User: A methionine in a target loop sits among several binder side chains. What are these proteins?

Model: The target is translation initiation factor IF-1 from Candidatus Absconditabacteria, and the binder is a nanobody. All structures and binding effects here are computed estimates, not measurements.

User: Here are the sequences, each numbered sequentially.

Target: MSNQDAIVVEGVVEKILGGGDYQIKIDDMDMVVKAYASGKIKKNNIKIIEGDRVQVELNEYDPQKGRIIYRSNISK

Starting nanobody: QVQLQESGGGLVQAGGSLRLSCAASGRTSGIYAMGWFRQAPGKEREFVAAIHWILGSTNYADSVKGRFTISRDNAKNTVYLQMNSLKPEDTAVYYCAALLLDPHQLGTLYWGQGTQVTVSS

In silico complex, binder last:
Amino acid sequence: MSNQDAIVVEGVVEKILGGGDYQIKIDDMDMVVKAYASGKIKKNNIKIIEGDRVQVELNEYDPQKGRIIYRSNISK
Amino acid sequence: QVQLQESGGGLVQAGGSLRLSCAASGRTSGIYAMGWFRQAPGKEREFVAAIHWILGSTNYADSVKGRFTISRDNAKNTVYLQMNSLKPEDTAVYYCAALLLDPHQLGTLYWGQGTQVTVSS
Repeated sequence: MSNQDAIVVEGVVEKILGGGDYQIKIDDMDMVVKAYASGKIKKNNIKIIEGDRVQVELNEYDPQKGRIIYRSNISK
Repeated sequence: QVQLQESGGGLVQAGGSLRLSCAASGRTSGIYAMGWFRQAPGKEREFVAAIHWILGSTNYADSVKGRFTISRDNAKNTVYLQMNSLKPEDTAVYYCAALLLDPHQLGTLYWGQGTQVTVSS
């Protein structure tokens, strides 16, 4: 299995689940995914709250969770 | 690259059932999710149901919960929509959609040509 089997999707944070996890509704297919903040998000002290627009990396290695790699400063 | 072909649409009386199928062909590696949208005349295309390709978890629009069931056959690269208790309000063109893992671009949906479902009273 290749590490290249991944996609980045955009979505909105619906809920903060605790334990470092977030519930995201991704733009494509209104699919709800669970995601955690990437190391870069944590290292830069970027706080993620409900309503934030985020980019989430989805892949085969952790099909149960995505990884938040970017947070937009503009809520739309 | 990927081609989606819907089938199973048609005319049915209210309270009836239909089963839609959508087969993916061409570049089918890396399917992350598949699902269904619908568009009635004069309205925007709306989400109906989706299924995670590996995990099998599902998501439904509120308007179809309890009546529609999405399923998949990974070996055939095919997704199904079982539509029960159909109402005239379900009349629409139904589109299959797929989300593919693609390391060269941001995520986007691939679409089928659509299949007409007409529910008469």

Taking the best design so far as the parent, do Leu101Pro, Asp102Gln and Gly107Ala together strengthen, weaken or preserve binding?

Model: They strengthen it, by this estimate, so this mutant becomes the parent. In CDR3, Leu101 touches target Asp5, Ala6, Ile7 and Glu60, while proline keeps only Ile7. Gln102 loses the backbone hydrogen bond to target Ala6. Ala107 retains the one to target Val8 and adds packing on Ile7, as does binder Tyr32. Better nonpolar cover of Ile7 may help, but no single change can take the credit.

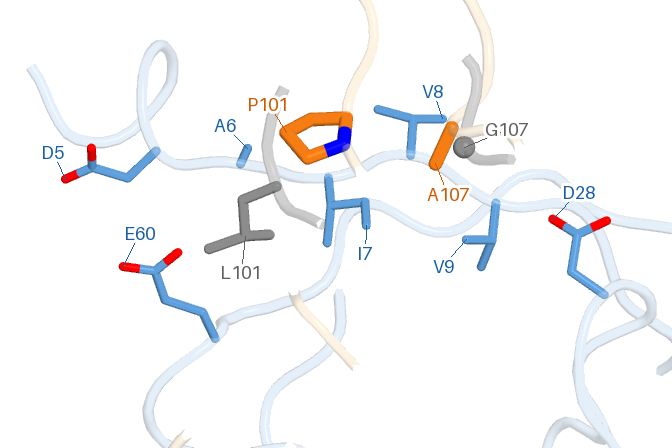
Leu101Pro and Gly107Ala near target Ile7 and Val8, with old side chains gray, new ones orange and target residues blue. These views use one predicted model apiece and draw its polar contacts as dashes; a bond that most other predictions lack is treated as absent in the text.

User: Should I worry about Leu100Val?

Model: Yes, binding is predicted to worsen, and no reliable pose emerges. This CDR3 leucine only grazes target Ile7, so its contacts hardly explain the loss.

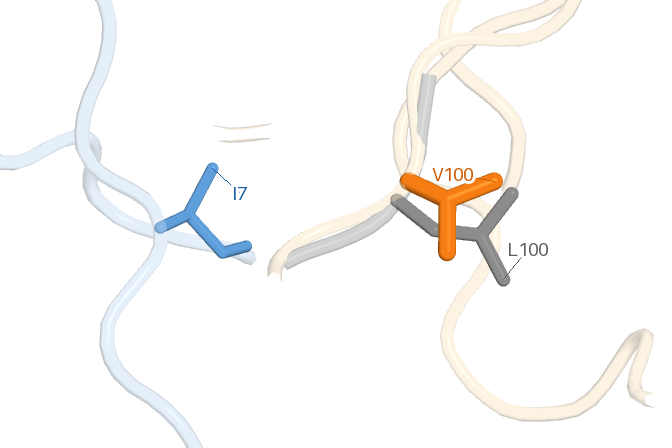
Leu100Val beside target Ile7.

User: Predict the consequence of Met34Trp, Asn59Tyr and Leu99Val.

Model: Probably much weaker engagement, with no dependable pose. In the parent, Met34 brushes target Met29, Asn59 hydrogen-bonds to the backbone of target Asp30, and Leu99 rests on target Ile7 and Asp28. Any of the changes could be responsible.

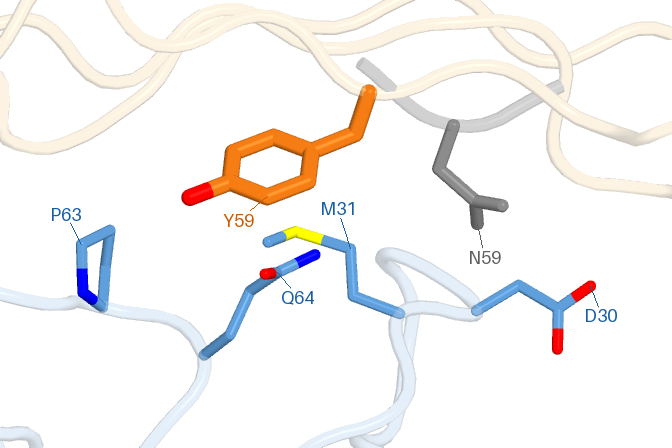
Asn59Tyr near target Asp30 and Met31.

User: What is your estimate for His52Gly, Leu99Phe and Pro101Tyr?

Model: They weaken binding greatly, by this estimate, leaving the pose uncertain. Glycine removes a CDR2 side chain that touches target Met31 and hydrogen-bonds to the Glu60 backbone. The new aromatic rings may also crowd target Ile7.

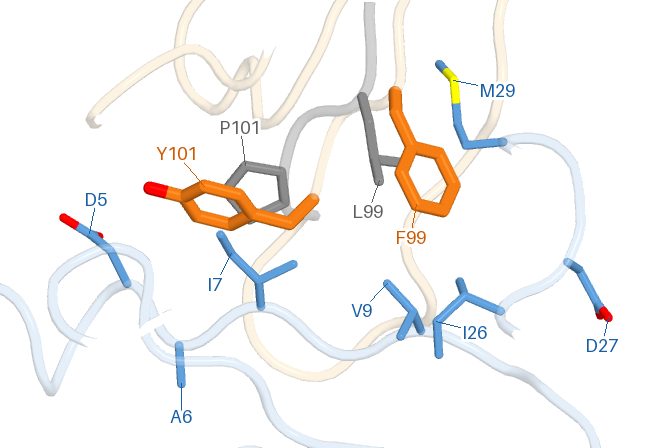
Leu99Phe and Pro101Tyr around target Ile7.

User: Might Pro101Leu alone wreck binding?

Model: Yes, a large loss is predicted, with no trustworthy pose. Leucine is the starting residue, yet alongside Gln102 and Ala107, proline is strongly preferred. Its ring restricts the backbone and may hold CDR3 against target Ile7.

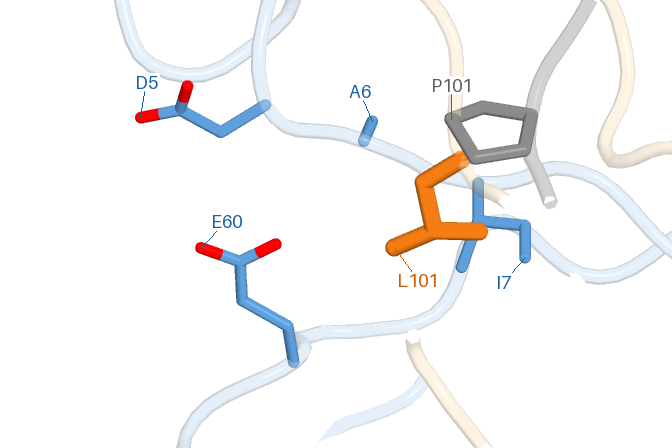
Pro101Leu, overlaid on the parent's pose, near target Ile7 and Glu60.

User: What follows from Gly35Arg, Pro101Trp and Leu109Ser?

Model: Probably far weaker engagement, without a settled pose. Arginine brings bulk and charge near target Met29, the proline on target Ile7 disappears, and serine replaces a leucine lying against target Asp28 and Met29. Their effects cannot be separated.

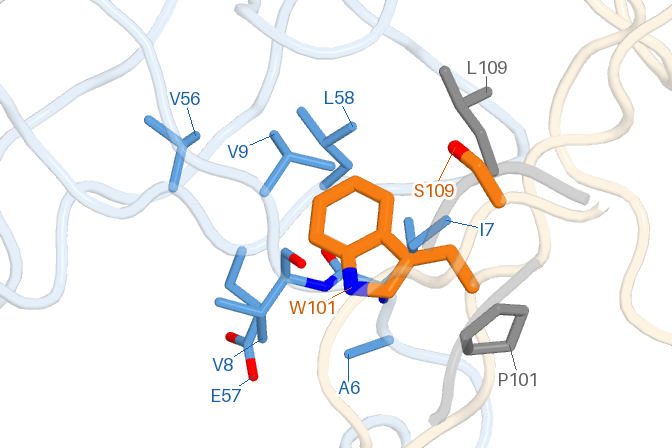
Pro101Trp and Leu109Ser, overlaid on the parent's pose, with target Ile7, Val8 and Leu58.

User: Do Tyr32Asp, Ala33Pro and Leu100Gln help or hurt?

Model: They hurt badly, by this estimate, and the pose is unresolved. Tyr32 in CDR1 lies against target Ile7, Leu58 and Glu60, where aspartate would offer little nonpolar surface and might repel the glutamate. Ala33 and Leu100 make only faint contacts, though changing them could alter loop shape.

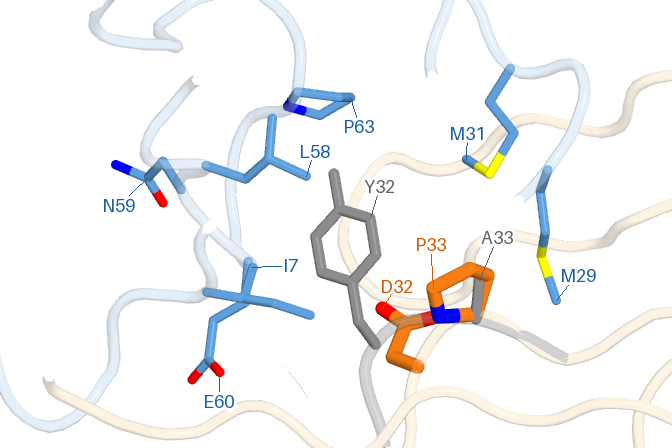
Tyr32Asp and Ala33Pro, overlaid on the parent's pose, near target Ile7, Met31 and Leu58.

User: Is Asn59Arg a risk?

Model: Yes, predicted binding drops. In CDR2, arginine keeps the hydrogen bond to target Asp30's backbone, adds a salt bridge with that residue and touches target Val32. However, binder Tyr32 and Ile54 lose their packing on target Glu60, which may outweigh the charge pair.

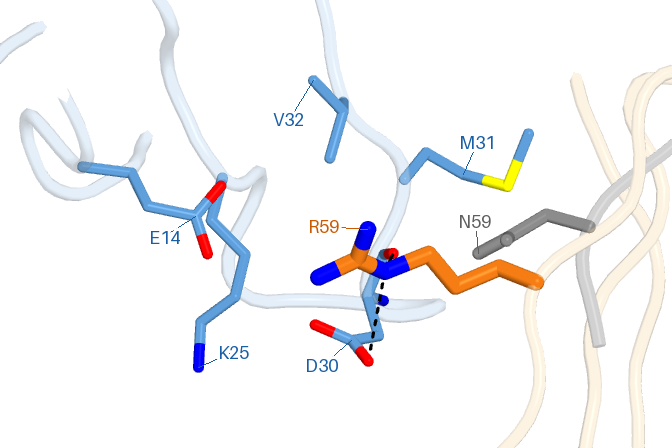
Asn59Arg beside target Asp30 and Val32.

User: Predict the effect of Tyr32Ser.

Model: Probably much weaker engagement, with no credible pose. Serine keeps a hydroxyl but lacks the ring, suggesting that broad cover of target Ile7, Leu58 and Glu60 is what counts.

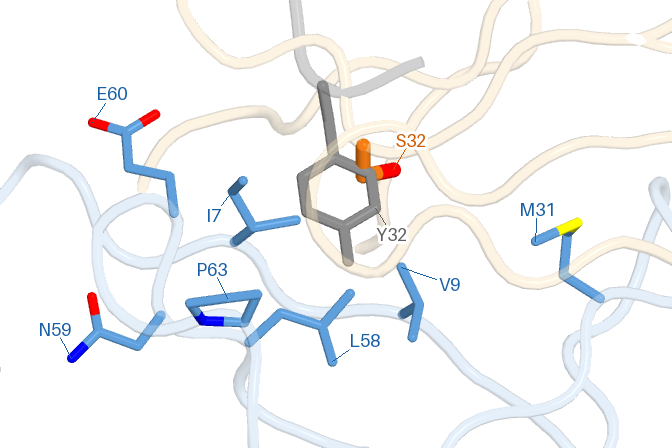
Tyr32Ser near target Ile7, Leu58 and Glu60.

User: Does Asn59Tyr alone strengthen, weaken or preserve binding?

Model: It strengthens it, by this estimate, giving a new parent. Tyrosine trades the bond to target Asp30 for one to the Val32 backbone and packs on target Met31 and Val32, although binder His52 leaves Met31. A ring with a polar tip seems to suit this strand. The earlier loss with Asn59Tyr therefore probably involves its companions, Met34Trp and Leu99Val.

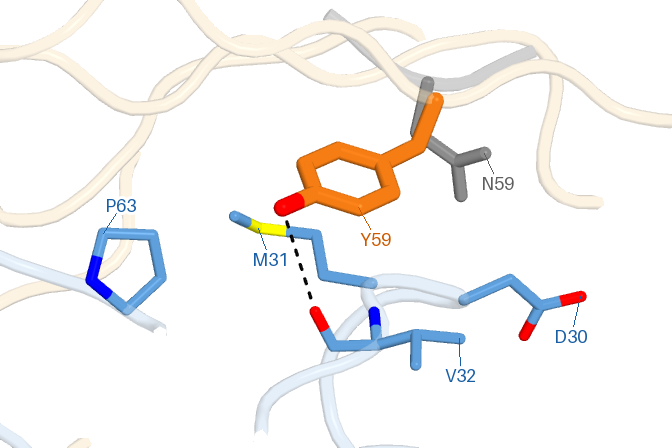
Asn59Tyr beside target Met31 and Val32.

User: Should Leu106Met concern me?

Model: No, it seems to leave predicted binding about the same, and the parent keeps leucine. Both side chains reach from CDR3 to target Val8, Val9, Glu10 and Gln55, consistent with their similar size and hydrophobicity.

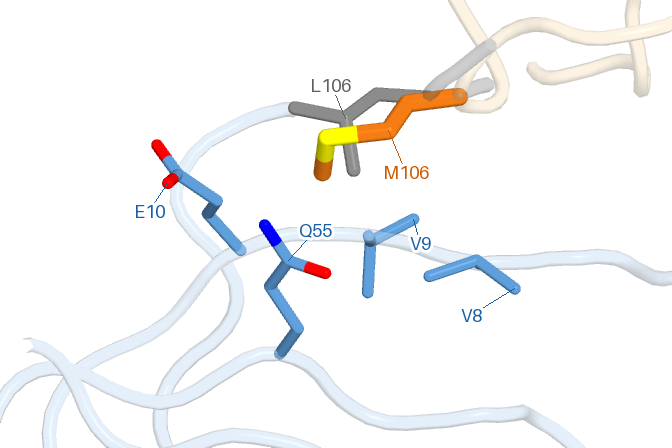
Leu106Met against target Val8, Val9, Glu10 and Gln55.

User: What would His52Val, Tyr59Asn and Leu109Phe do?

Model: Probably weaken engagement severely, with no reliable pose. Valine cannot make histidine's side-chain bond to the target Glu60 backbone, asparagine undoes the tyrosine gain, and phenylalanine adds bulk beside target Met29. Each may contribute.

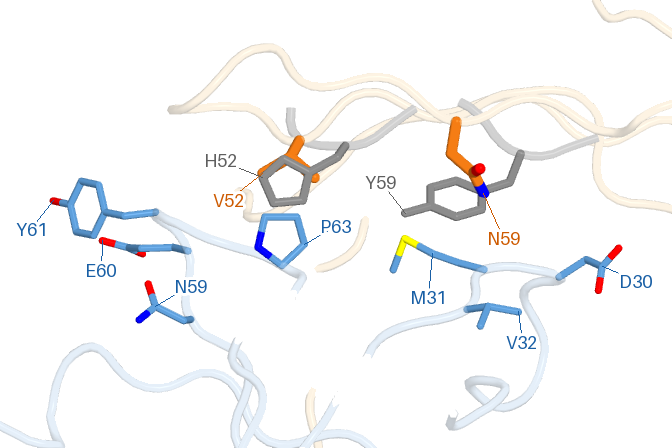
Tyr59Asn and His52Val near target Met31, Val32 and Glu60.

User: What is your estimate for Leu55Val?

Model: It strengthens binding, by this estimate, and the mutant becomes the parent. Leucine in CDR2 packs against target Tyr61 and Pro63, whereas the shorter valine just skims them. The contacts do not explain the gain.

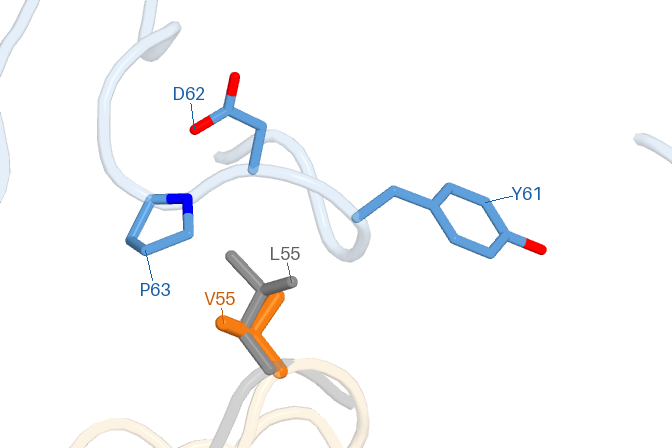
Leu55Val near target Tyr61 and Pro63.

User: Could Gly35Ile spoil binding?

Model: Yes, binding is predicted to worsen sharply, with no dependable pose. Gly35 scarcely touches target Met29, but having no side chain may leave the room that methionine needs.

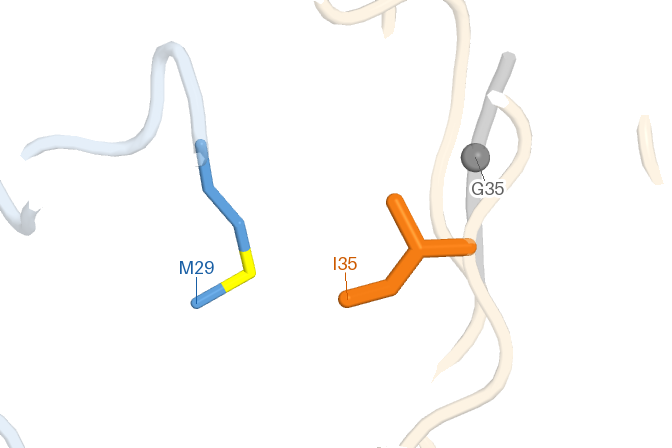
Gly35Ile beside target Met29.

User: Predict the consequence of Tyr32Phe, Ser57Val and Leu100Val.

Model: Probably weaker engagement. Phe32 keeps tyrosine's partners and adds target Pro63, Val57 reaches target Gln64, and position 100 has no lasting contact either way. Binder His52 and Tyr59 lose their hydrogen bonds to the target backbone. Since Leu100Val is unfavorable alone in an earlier parent, the missing hydroxyl need not be the cause.

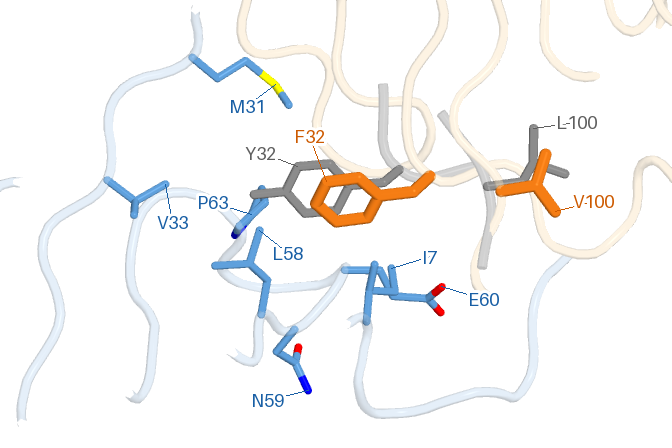
Tyr32Phe and Leu100Val, with target Ile7, Leu58, Glu60 and Pro63.

User: Do Gly35Met, Tyr59Trp and Pro101Lys raise or lower affinity?

Model: They lower it greatly, by this estimate, and the pose shifts. Trp59 meets target Pro63, giving up tyrosine's packing on Met31 and Val32 and its hydrogen bond. Lys101 touches target Asp5 as well as Ile7, while Met35 only brushes target Met29. The blame cannot be assigned to one change.

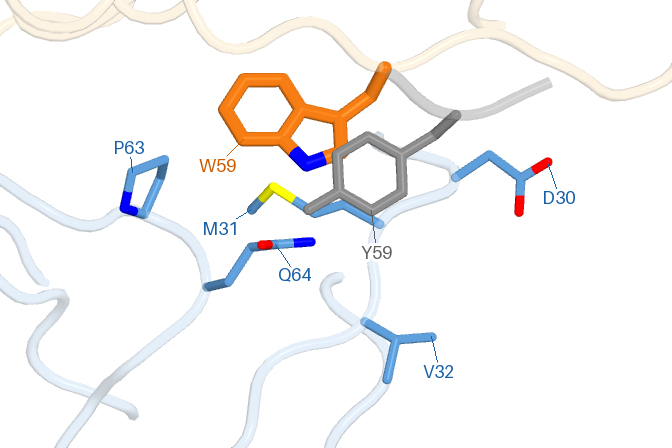
Tyr59Trp, with target Met31, Val32 and Pro63.

User: Should I worry about Leu109Trp?

Model: Yes, binding is predicted to worsen. Tryptophan keeps this CDR3 position's contact with target Met29 but loses Asp28. Binder Phe37 leaves Met29, and Ala33 and Ala50 leave target Met31, suggesting that the large ring displaces this part of the target.

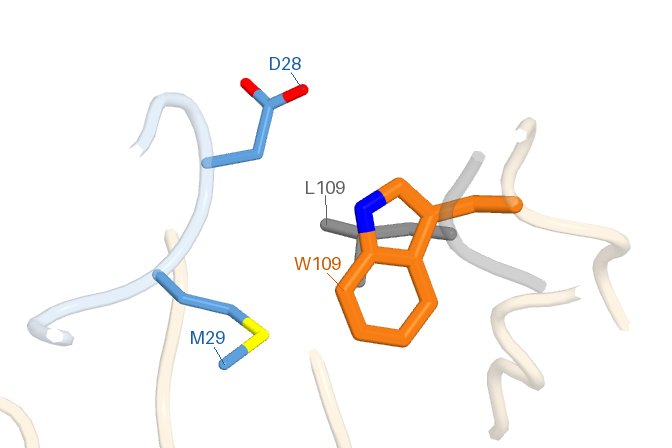
Leu109Trp beside target Asp28 and Met29.

User: Which design comes out best overall?

Model: The one carrying Leu55Val, Asn59Tyr, Leu101Pro, Asp102Gln and Gly107Ala. It is predicted to bind far better than the start, with moderate confidence in its interface.

Its sequence: QVQLQESGGGLVQAGGSLRLSCAASGRTSGIYAMGWFRQAPGKEREFVAAIHWIVGSTYYADSVKGRFTISRDNAKNTVYLQMNSLKPEDTAVYYCAALLPQPHQLATLYWGQGTQVTVSS

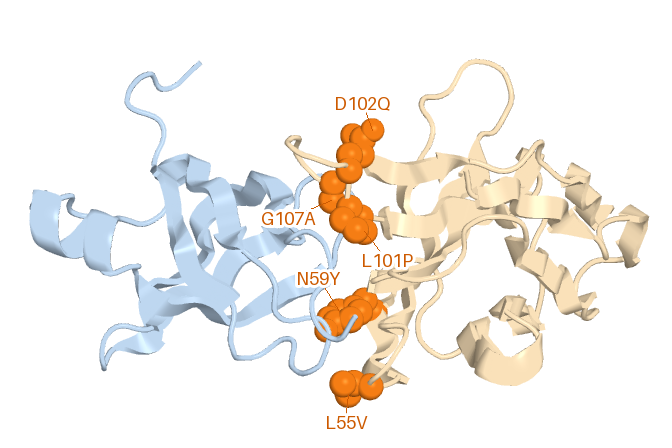
The final complex, with the target pale blue, the binder pale orange and the changed side chains as orange spheres.

User: What does this target want from a binder?

Model: The predictions favor fitted nonpolar packing, backed by hydrogen bonds to the target's backbone. Target Met29 lies among binder Phe37, Phe47 and Leu109, with glycine preferred at 35. Target Ile7 is best served by Pro101 and an aromatic ring at binder position 32, which also covers target Leu58 and Glu60.

Binder Tyr59 supplies both packing and a hydrogen bond along target Met31 and Val32, while His52 bonds to target Glu60 and Ala107 to target Val8. On the binder, position 106 accepts leucine or methionine, 55 prefers valine to leucine, and 100 prefers leucine to valine.

The predictions argue against adding bulk at binder positions 35 or 109, removing the ring at 32 or replacing Pro101. They also disfavor arginine at 59, despite its salt bridge.